Refining a nanobody against a bacterial FeoA domain protein

The starting design is a 124-residue nanobody, modelled lying across the strands of a bacterial FeoA domain protein with its CDR3 reaching the adjacent helices. All structures and effects described here come from computation, not experiment.

Target sequence: MKLTDSTADMQGRILSVGGDDHFMNRITSIGITEGTAFQTVRNDRKMPVLIYLRETLISLNRADAERIEVEAV

Starting binder sequence: QVQLVESGGGLVQAGGSLRLSCAASGFTVSTDIMGWYRQAPGKQRELVAAILSDGGTFYGDSVKGRFTISRGNAKNTVYLQMNSLSVEDTAVYYCARFEWVPIGTSILSARTYWGQGTQVTVSS

Co-folded model of the target and the binder:
Amino acid sequence: MKLTDSTADMQGRILSVGGDDHFMNRITSIGITEGTAFQTVRNDRKMPVLIYLRETLISLNRADAERIEVEAV
Amino acid sequence: QVQLVESGGGLVQAGGSLRLSCAASGFTVSTDIMGWYRQAPGKQRELVAAILSDGGTFYGDSVKGRFTISRGNAKNTVYLQMNSLSVEDTAVYYCARFEWVPIGTSILSARTYWGQGTQVTVSS
């Protein structure tokens, strides 16, 4: 499923990240990598997706969140 | 200058309740994401609750249904009501302020500020 398909409070794991090299470098630098555990804090339409990952909060616009494949755990 | 001062910790019997307070200065709690972390000895710090700028709340799974985060805007204070406490809740509790830091053009990562912490000890 895509990160944009997640629901508030969902526990998940990162499966893969798509995108160009610039996006991949940025996303990797903040710790969003294959196998990383996360929780969706908020996912409201028209709003950035807010996640809790690696002891901090991350805000991703919806286009970037569409590039991230996840699984519920 | 930004300051967060936690209070309300202490010793409580299992099944009991405590209310933690976080007095904030140097910024307005109603405009930021605020939260509570905890860290037990030998464990990683974990986020237990957050209150978003619009009033929405988030809870870690281990405390959901037992803990409630709230904001007292008139006192510039954030609260954590902790009910049905168990020995596993024993930790230092830290009030946290989240400041968004852009990473590139579209990603925001939170920089976290926290206070000195307040000890909560739950006895059996």

Numbering runs sequentially along each chain, and residues belong to the binder unless marked as the target's. In CDR3, the backbones of L108 and A110 hydrogen-bond to the target strand at T56, L57 and S59. W100 covers target L50, L57, I58 and S59, while I33 and F98 also meet target L57. Toward the helices, I103 touches target I30, I107 lies against target I27 and L60, and S106 hydrogen-bonds to target D64.

In CDR2, L52 rests on target R42 and L50, D54 forms a salt bridge with that arginine, and F58 lies over target Q39 and V41. Framework residues add polar contacts. Each design is made from the template, the best design so far, which is initially this one.

The predicted effect of W100R/I107Y on binding is negative. The model cannot place this binder reliably, so its contacts are unknown. Arginine brings a charge to the largely nonpolar patch that tryptophan covers, and tyrosine needs more room than isoleucine. Either could be responsible.

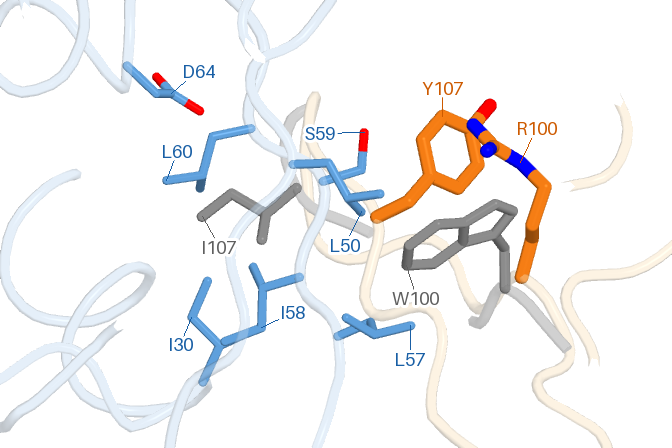
W100R/I107Y near target I30, L50, L57 and L60, with old side chains gray, new ones orange and target residues blue. Throughout, dashed lines are the polar contacts of just the one model drawn; the text goes by what most predictions agree on, which may be fewer bonds.

The next changes are F58W/S106T, and the expected outcome for binding is about the same. Tryptophan covers target Q39 and V41 just as phenylalanine does. Threonine keeps the hydrogen bond to target D64 and adds contact with target N61, but the pair brings no clear gain and is not adopted.

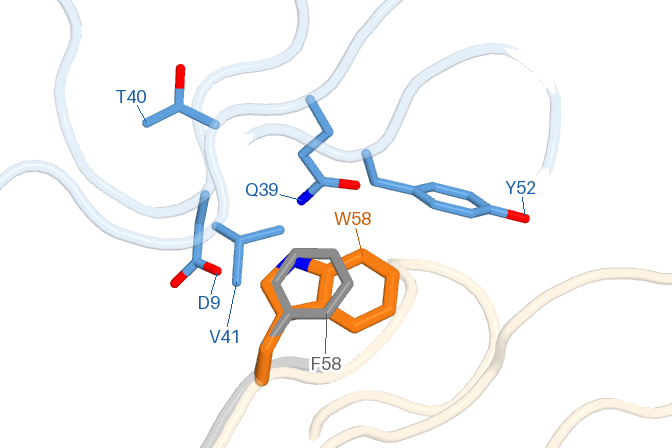
F58W beside target D9, Q39, V41 and Y52.

After I107R/S109M, the binder is predicted to hold the target more loosely than the template does. Methionine reaches target I30, and arginine forms a salt bridge with target D64. However, R107 gives up target I27 and sits near the positive target R26, while S106 loses its hydrogen bond. The new salt bridge may not repay those costs.

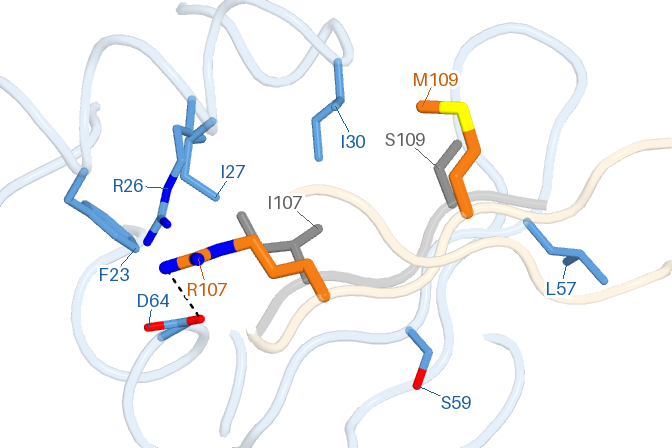
I107R/S109M among target R26, I27, I30 and D64.

For I33V/A110Y, the computed binding outlook is likely negative. No dependable arrangement of the complex emerges. Both original residues touch target L57, and backbone hydrogen bonds hold A110 close to that strand. A tyrosine plausibly cannot fit there, although shortening residue 33 may also matter.

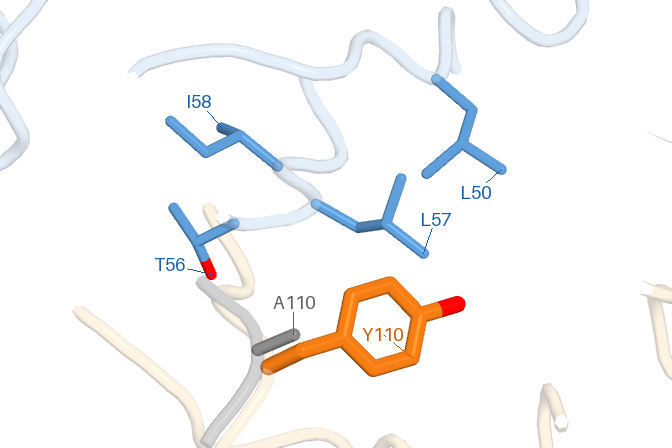
A110Y beside target L50, T56, L57 and I58.

W100Y/A110I has a negative effect on predicted binding. Again the binder's position is uncertain. Tyrosine offers less ring surface than tryptophan, and isoleucine branches right beside a backbone that pairs with the target strand, so lost coverage and crowding are both possible.

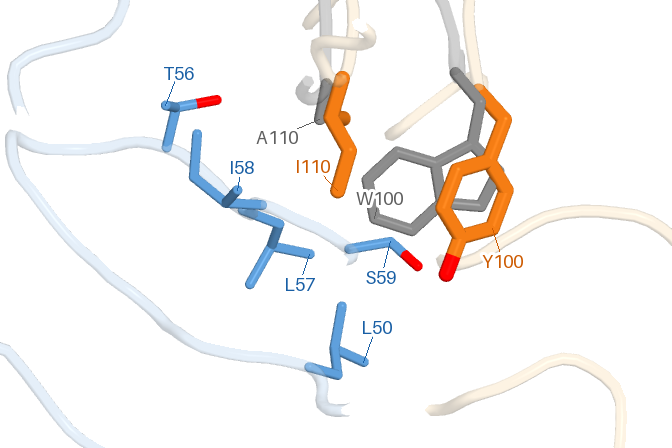
W100Y/A110I laid onto the template's pose, with target L50 and T56 through S59.

The binder next receives S106H/A110M, and the modelled outcome is a decline in binding. There is no trustworthy structure to inspect. Histidine removes the hydroxyl that bonds to target D64, and methionine, though flexible, may still be too large for the space alanine occupies.

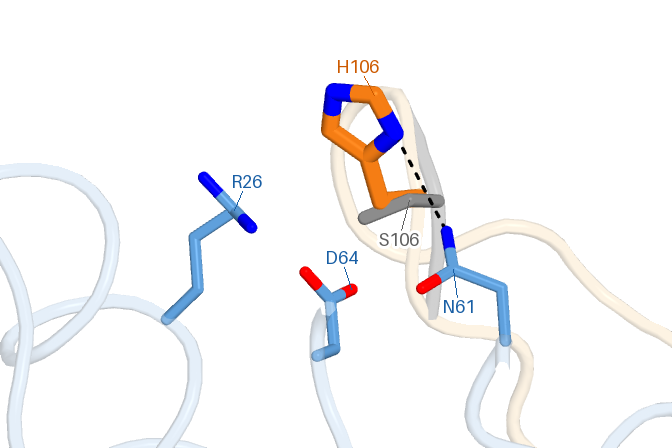
S106H near target R26, N61 and D64.

After S106T/L108Y, the binder is expected to grip more tightly than the template does. T106 adds contact with target N61 while still bonding to target D64, as suits a residue that adds a methyl and keeps a hydroxyl. Y108 preserves the backbone bond to target S59 but loses leucine's packing there, so the contacts do not explain what tyrosine contributes. Both changes enter the template.

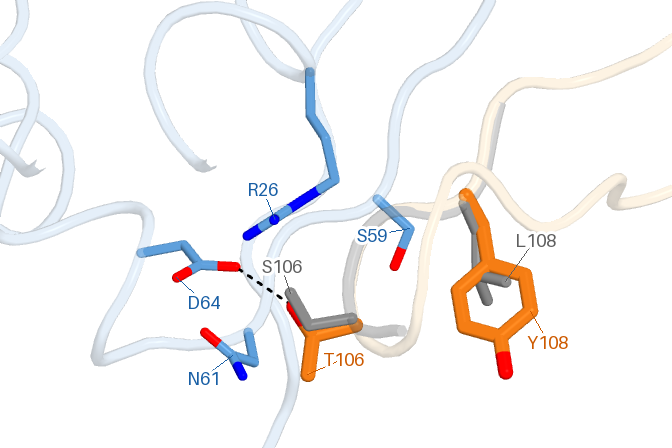
S106T/L108Y with target R26, S59, N61 and D64.

The predicted binding outlook for F58H/S109Q is likely positive. Histidine keeps a ring over target Q39 and V41 and adds hydrogen bonds to target D9 and Q39, although D61 loses its own bond to the latter. Glutamine reaches target I30 and T56, where serine only grazes the strand. Both changes plausibly help, and both are carried forward.

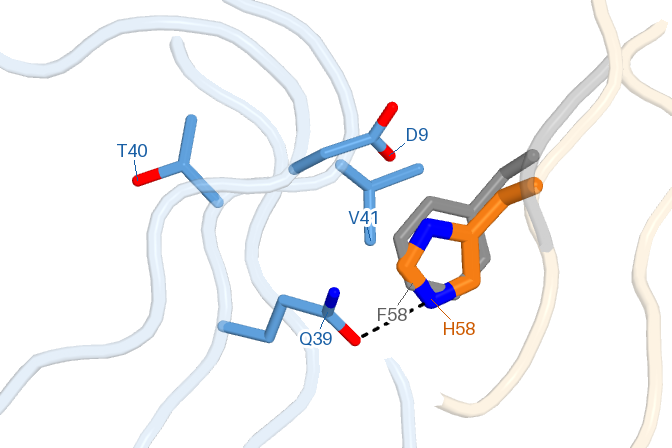
F58H beside target D9, Q39, T40 and V41.

The computed effect of L52F/Q109R on binding is positive. Phenylalanine retains target R42 and L50 and extends to target V41. Arginine retains target I30 and T56 and adds target I58. It forms no salt bridge, so any benefit probably comes from its long chain lying along the surface. This design becomes the template.

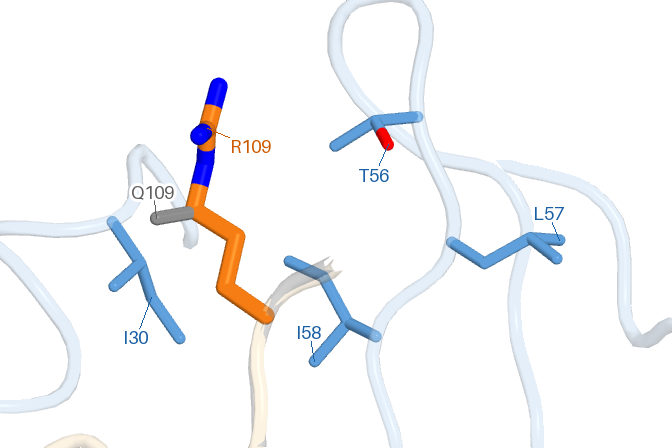
Q109R with target I30, T56, L57 and I58.

The changes R109Y/A110I come next, and the outcome is a steep decline in predicted binding. The model finds no convincing way to seat the binder. A rigid ring may follow the surface poorly where arginine can bend, and isoleucine again adds bulk where the two backbones meet.

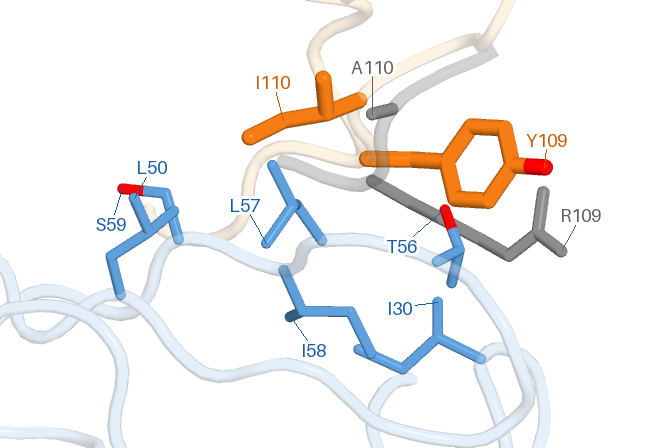
R109Y/A110I near target I30, L50 and T56 through S59.

With F52H/H58W, the modelled hold on the target is looser than the template's. H52 keeps target R42 but loses the nonpolar target V41 and L50. W58 touches only target V41, without histidine's hydrogen bonds. This suggests that a ring alone is not enough, and that its polarity must match its surroundings.

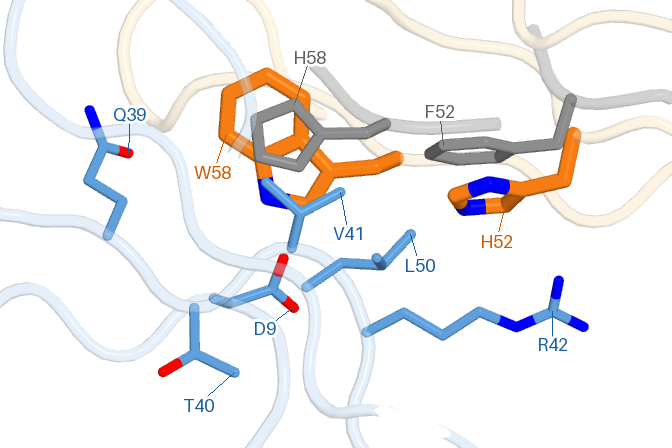
F52H/H58W among target D9, Q39, V41, R42 and L50.

For I33T/F98H, the expected binding outlook is likely negative. H98 still meets target L57, but T33 hardly reaches it. Farther away, Y37, L47 and D61 lose hydrogen bonds, though H58 gains contacts. Surrounding the target's leucine with more polar residues may loosen this patch and shift the framework.

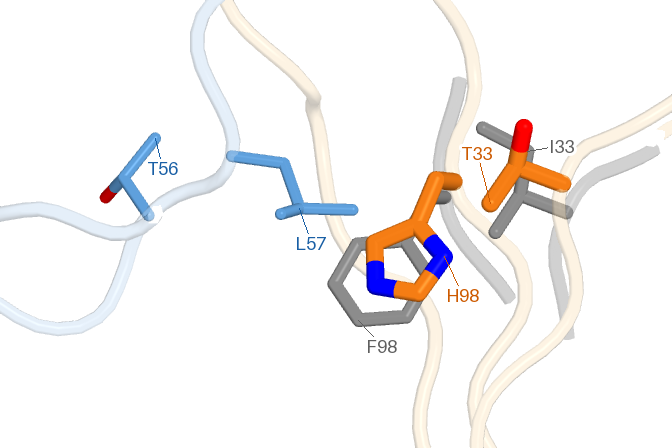
I33T/F98H beside target T56 and L57.

The effect of I107F/R109S on predicted binding is strongly negative. Phenylalanine keeps isoleucine's partners and adds target F23, R26 and I30, while serine gives up arginine's close contact with target I30, T56 and I58. That loss may dominate, or the ring may crowd the helix. Touching more residues need not mean fitting better.

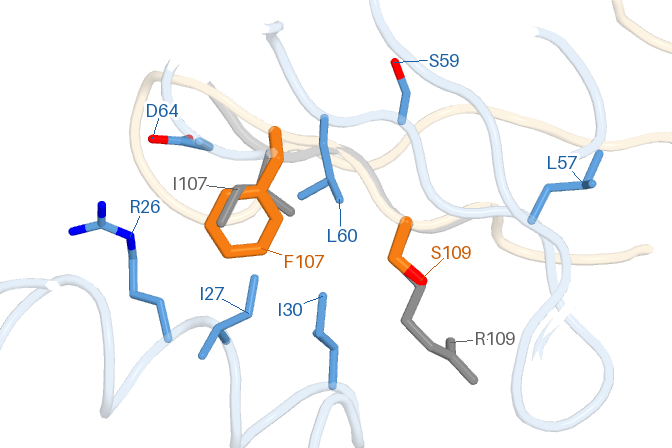
I107F/R109S among target R26, I27, I30, L57 and L60.

The next design carries H58F/W100F, and computed binding declines. F58 stays against target D9, Q39 and V41, but its ring cannot make histidine's hydrogen bonds. F100 reaches the same residues as tryptophan with a smaller surface. L47 and D61 also lose hydrogen bonds, so the cost may be spread across the interface.

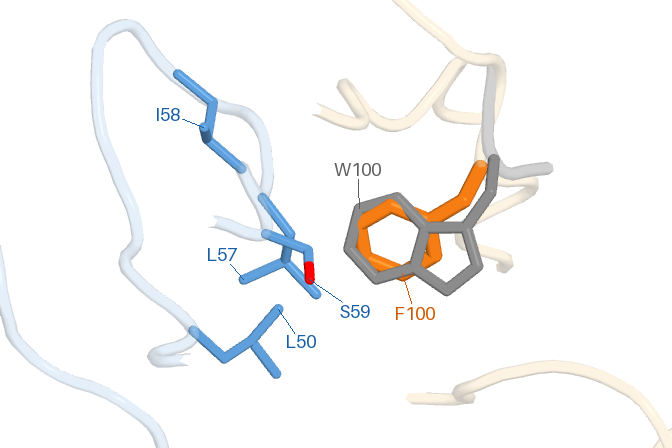
W100F over target L50, L57, I58 and S59.

After F52L/T106P, the binder is predicted to hold on far more loosely than the template does. Leucine gives up target V41. Proline still touches target N61 but cannot donate a hydrogen bond to target D64. Its rigid ring may also reshape the loop, since I103 loses contact with target R26 and the G104 backbone bonds to it instead.

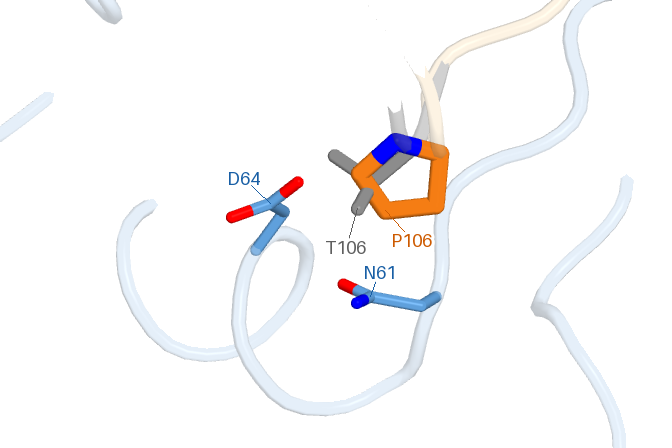
T106P beside target N61 and D64.

The modelled binding outlook for R109V/A110L is very unfavorable. No reliable complex is obtained. Valine lacks arginine's reach, and leucine enlarges position 110. Tyrosine, isoleucine and methionine there accompany the same uncertainty, which points to a tight space, although none is tested alone.

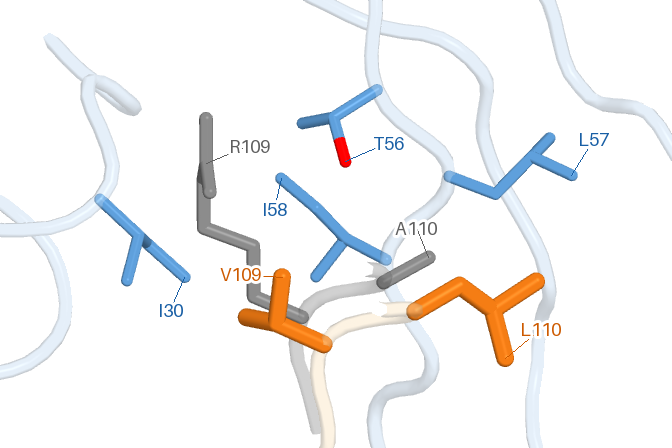
R109V/A110L near target I30, T56, L57 and I58.

F52Q/D54R has a strongly negative effect on expected binding. Glutamine hydrogen-bonds to target R42 but gives up the ring's cover of target V41 and L50. R54 loses the salt bridge to target R42 and finds no lasting partner. A new hydrogen bond seems a poor exchange for nonpolar contact and paired charges.

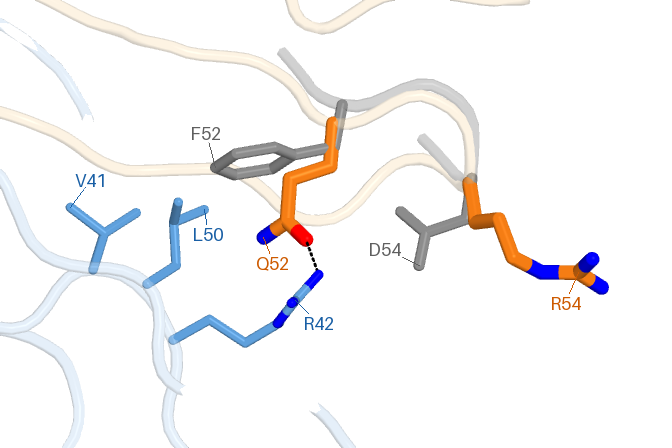
F52Q/D54R with target V41, R42 and L50.

The binder is changed by H58Y/I107D, and the predicted outcome is weaker binding. Tyrosine keeps the hydrogen bond to target Q39 but not to target D9. Aspartate pairs with target R26 and bonds to target N61, yet leaves target I27 and approaches the negative target D64. T106 loses its bond to target D64, and R109 slips off target I30 and T56. With opposite target charges flanking position 107, either charge there appears to meet repulsion.

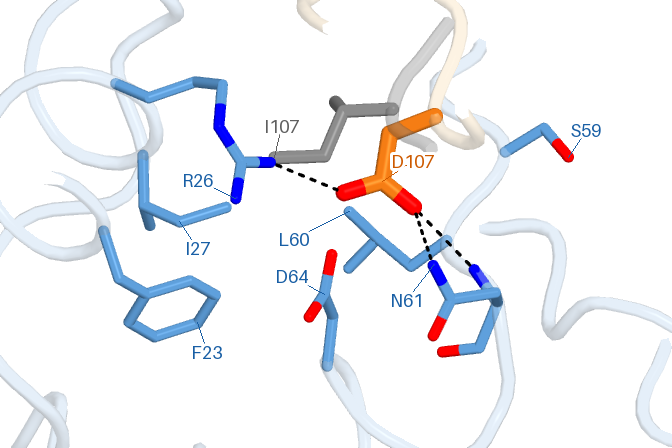
I107D among target R26, I27, L60, N61 and D64.

After I107V/R109V, the computed grip is much looser than the template's. V107 keeps target L60 but no longer reaches target I27, and V109 keeps only target I30. Both valines are nonpolar, so the likely shortcoming is length.

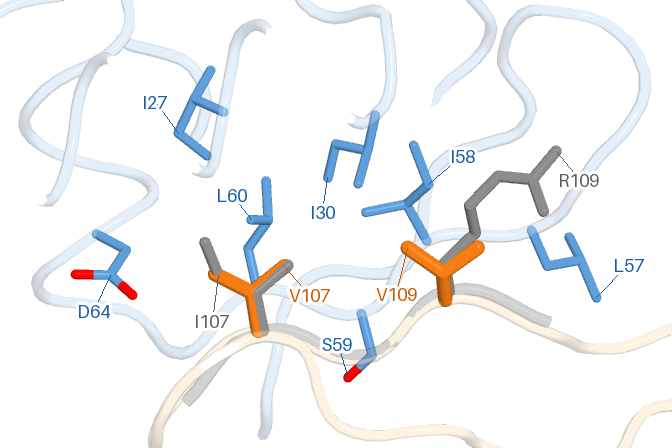
I107V/R109V with target I27, I30, I58 and L60.

The best design overall is the template reached with L52F/Q109R. It differs from the start by L52F/F58H/S106T/L108Y/S109R, has a confidently modelled interface, and is predicted to bind far better.

Final binder sequence: QVQLVESGGGLVQAGGSLRLSCAASGFTVSTDIMGWYRQAPGKQRELVAAIFSDGGTHYGDSVKGRFTISRGNAKNTVYLQMNSLSVEDTAVYYCARFEWVPIGTTIYRARTYWGQGTQVTVSS

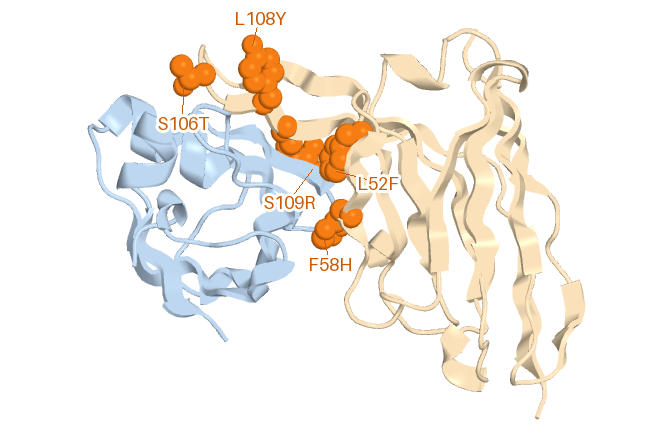
The final complex, with the target pale blue, the binder pale orange and side chains that differ from the start as orange spheres.

Against this target, the predictions favor a CDR3 whose backbone pairs with the target strand from T56 to S59, with a small alanine at 110 and a broad tryptophan at 100. Nonpolar I33 and F98 complete the cover of target L57. Toward the helices, they favor isoleucine at 107, a long side chain such as arginine at 109, and a small hydroxyl-bearing residue at 106 for target D64. In CDR2, they favor a nonpolar ring at 52, an acid at 54 facing target R42, and histidine at 58 to bond with target D9 and Q39.

The predictions disfavor bulk at 110, charge at 107, proline at 106, short side chains at 109, a positive charge at 54, and polar replacements over target V41, L50 and L57. Because the changes come in pairs, each preference is an inference, best supported where different designs point the same way.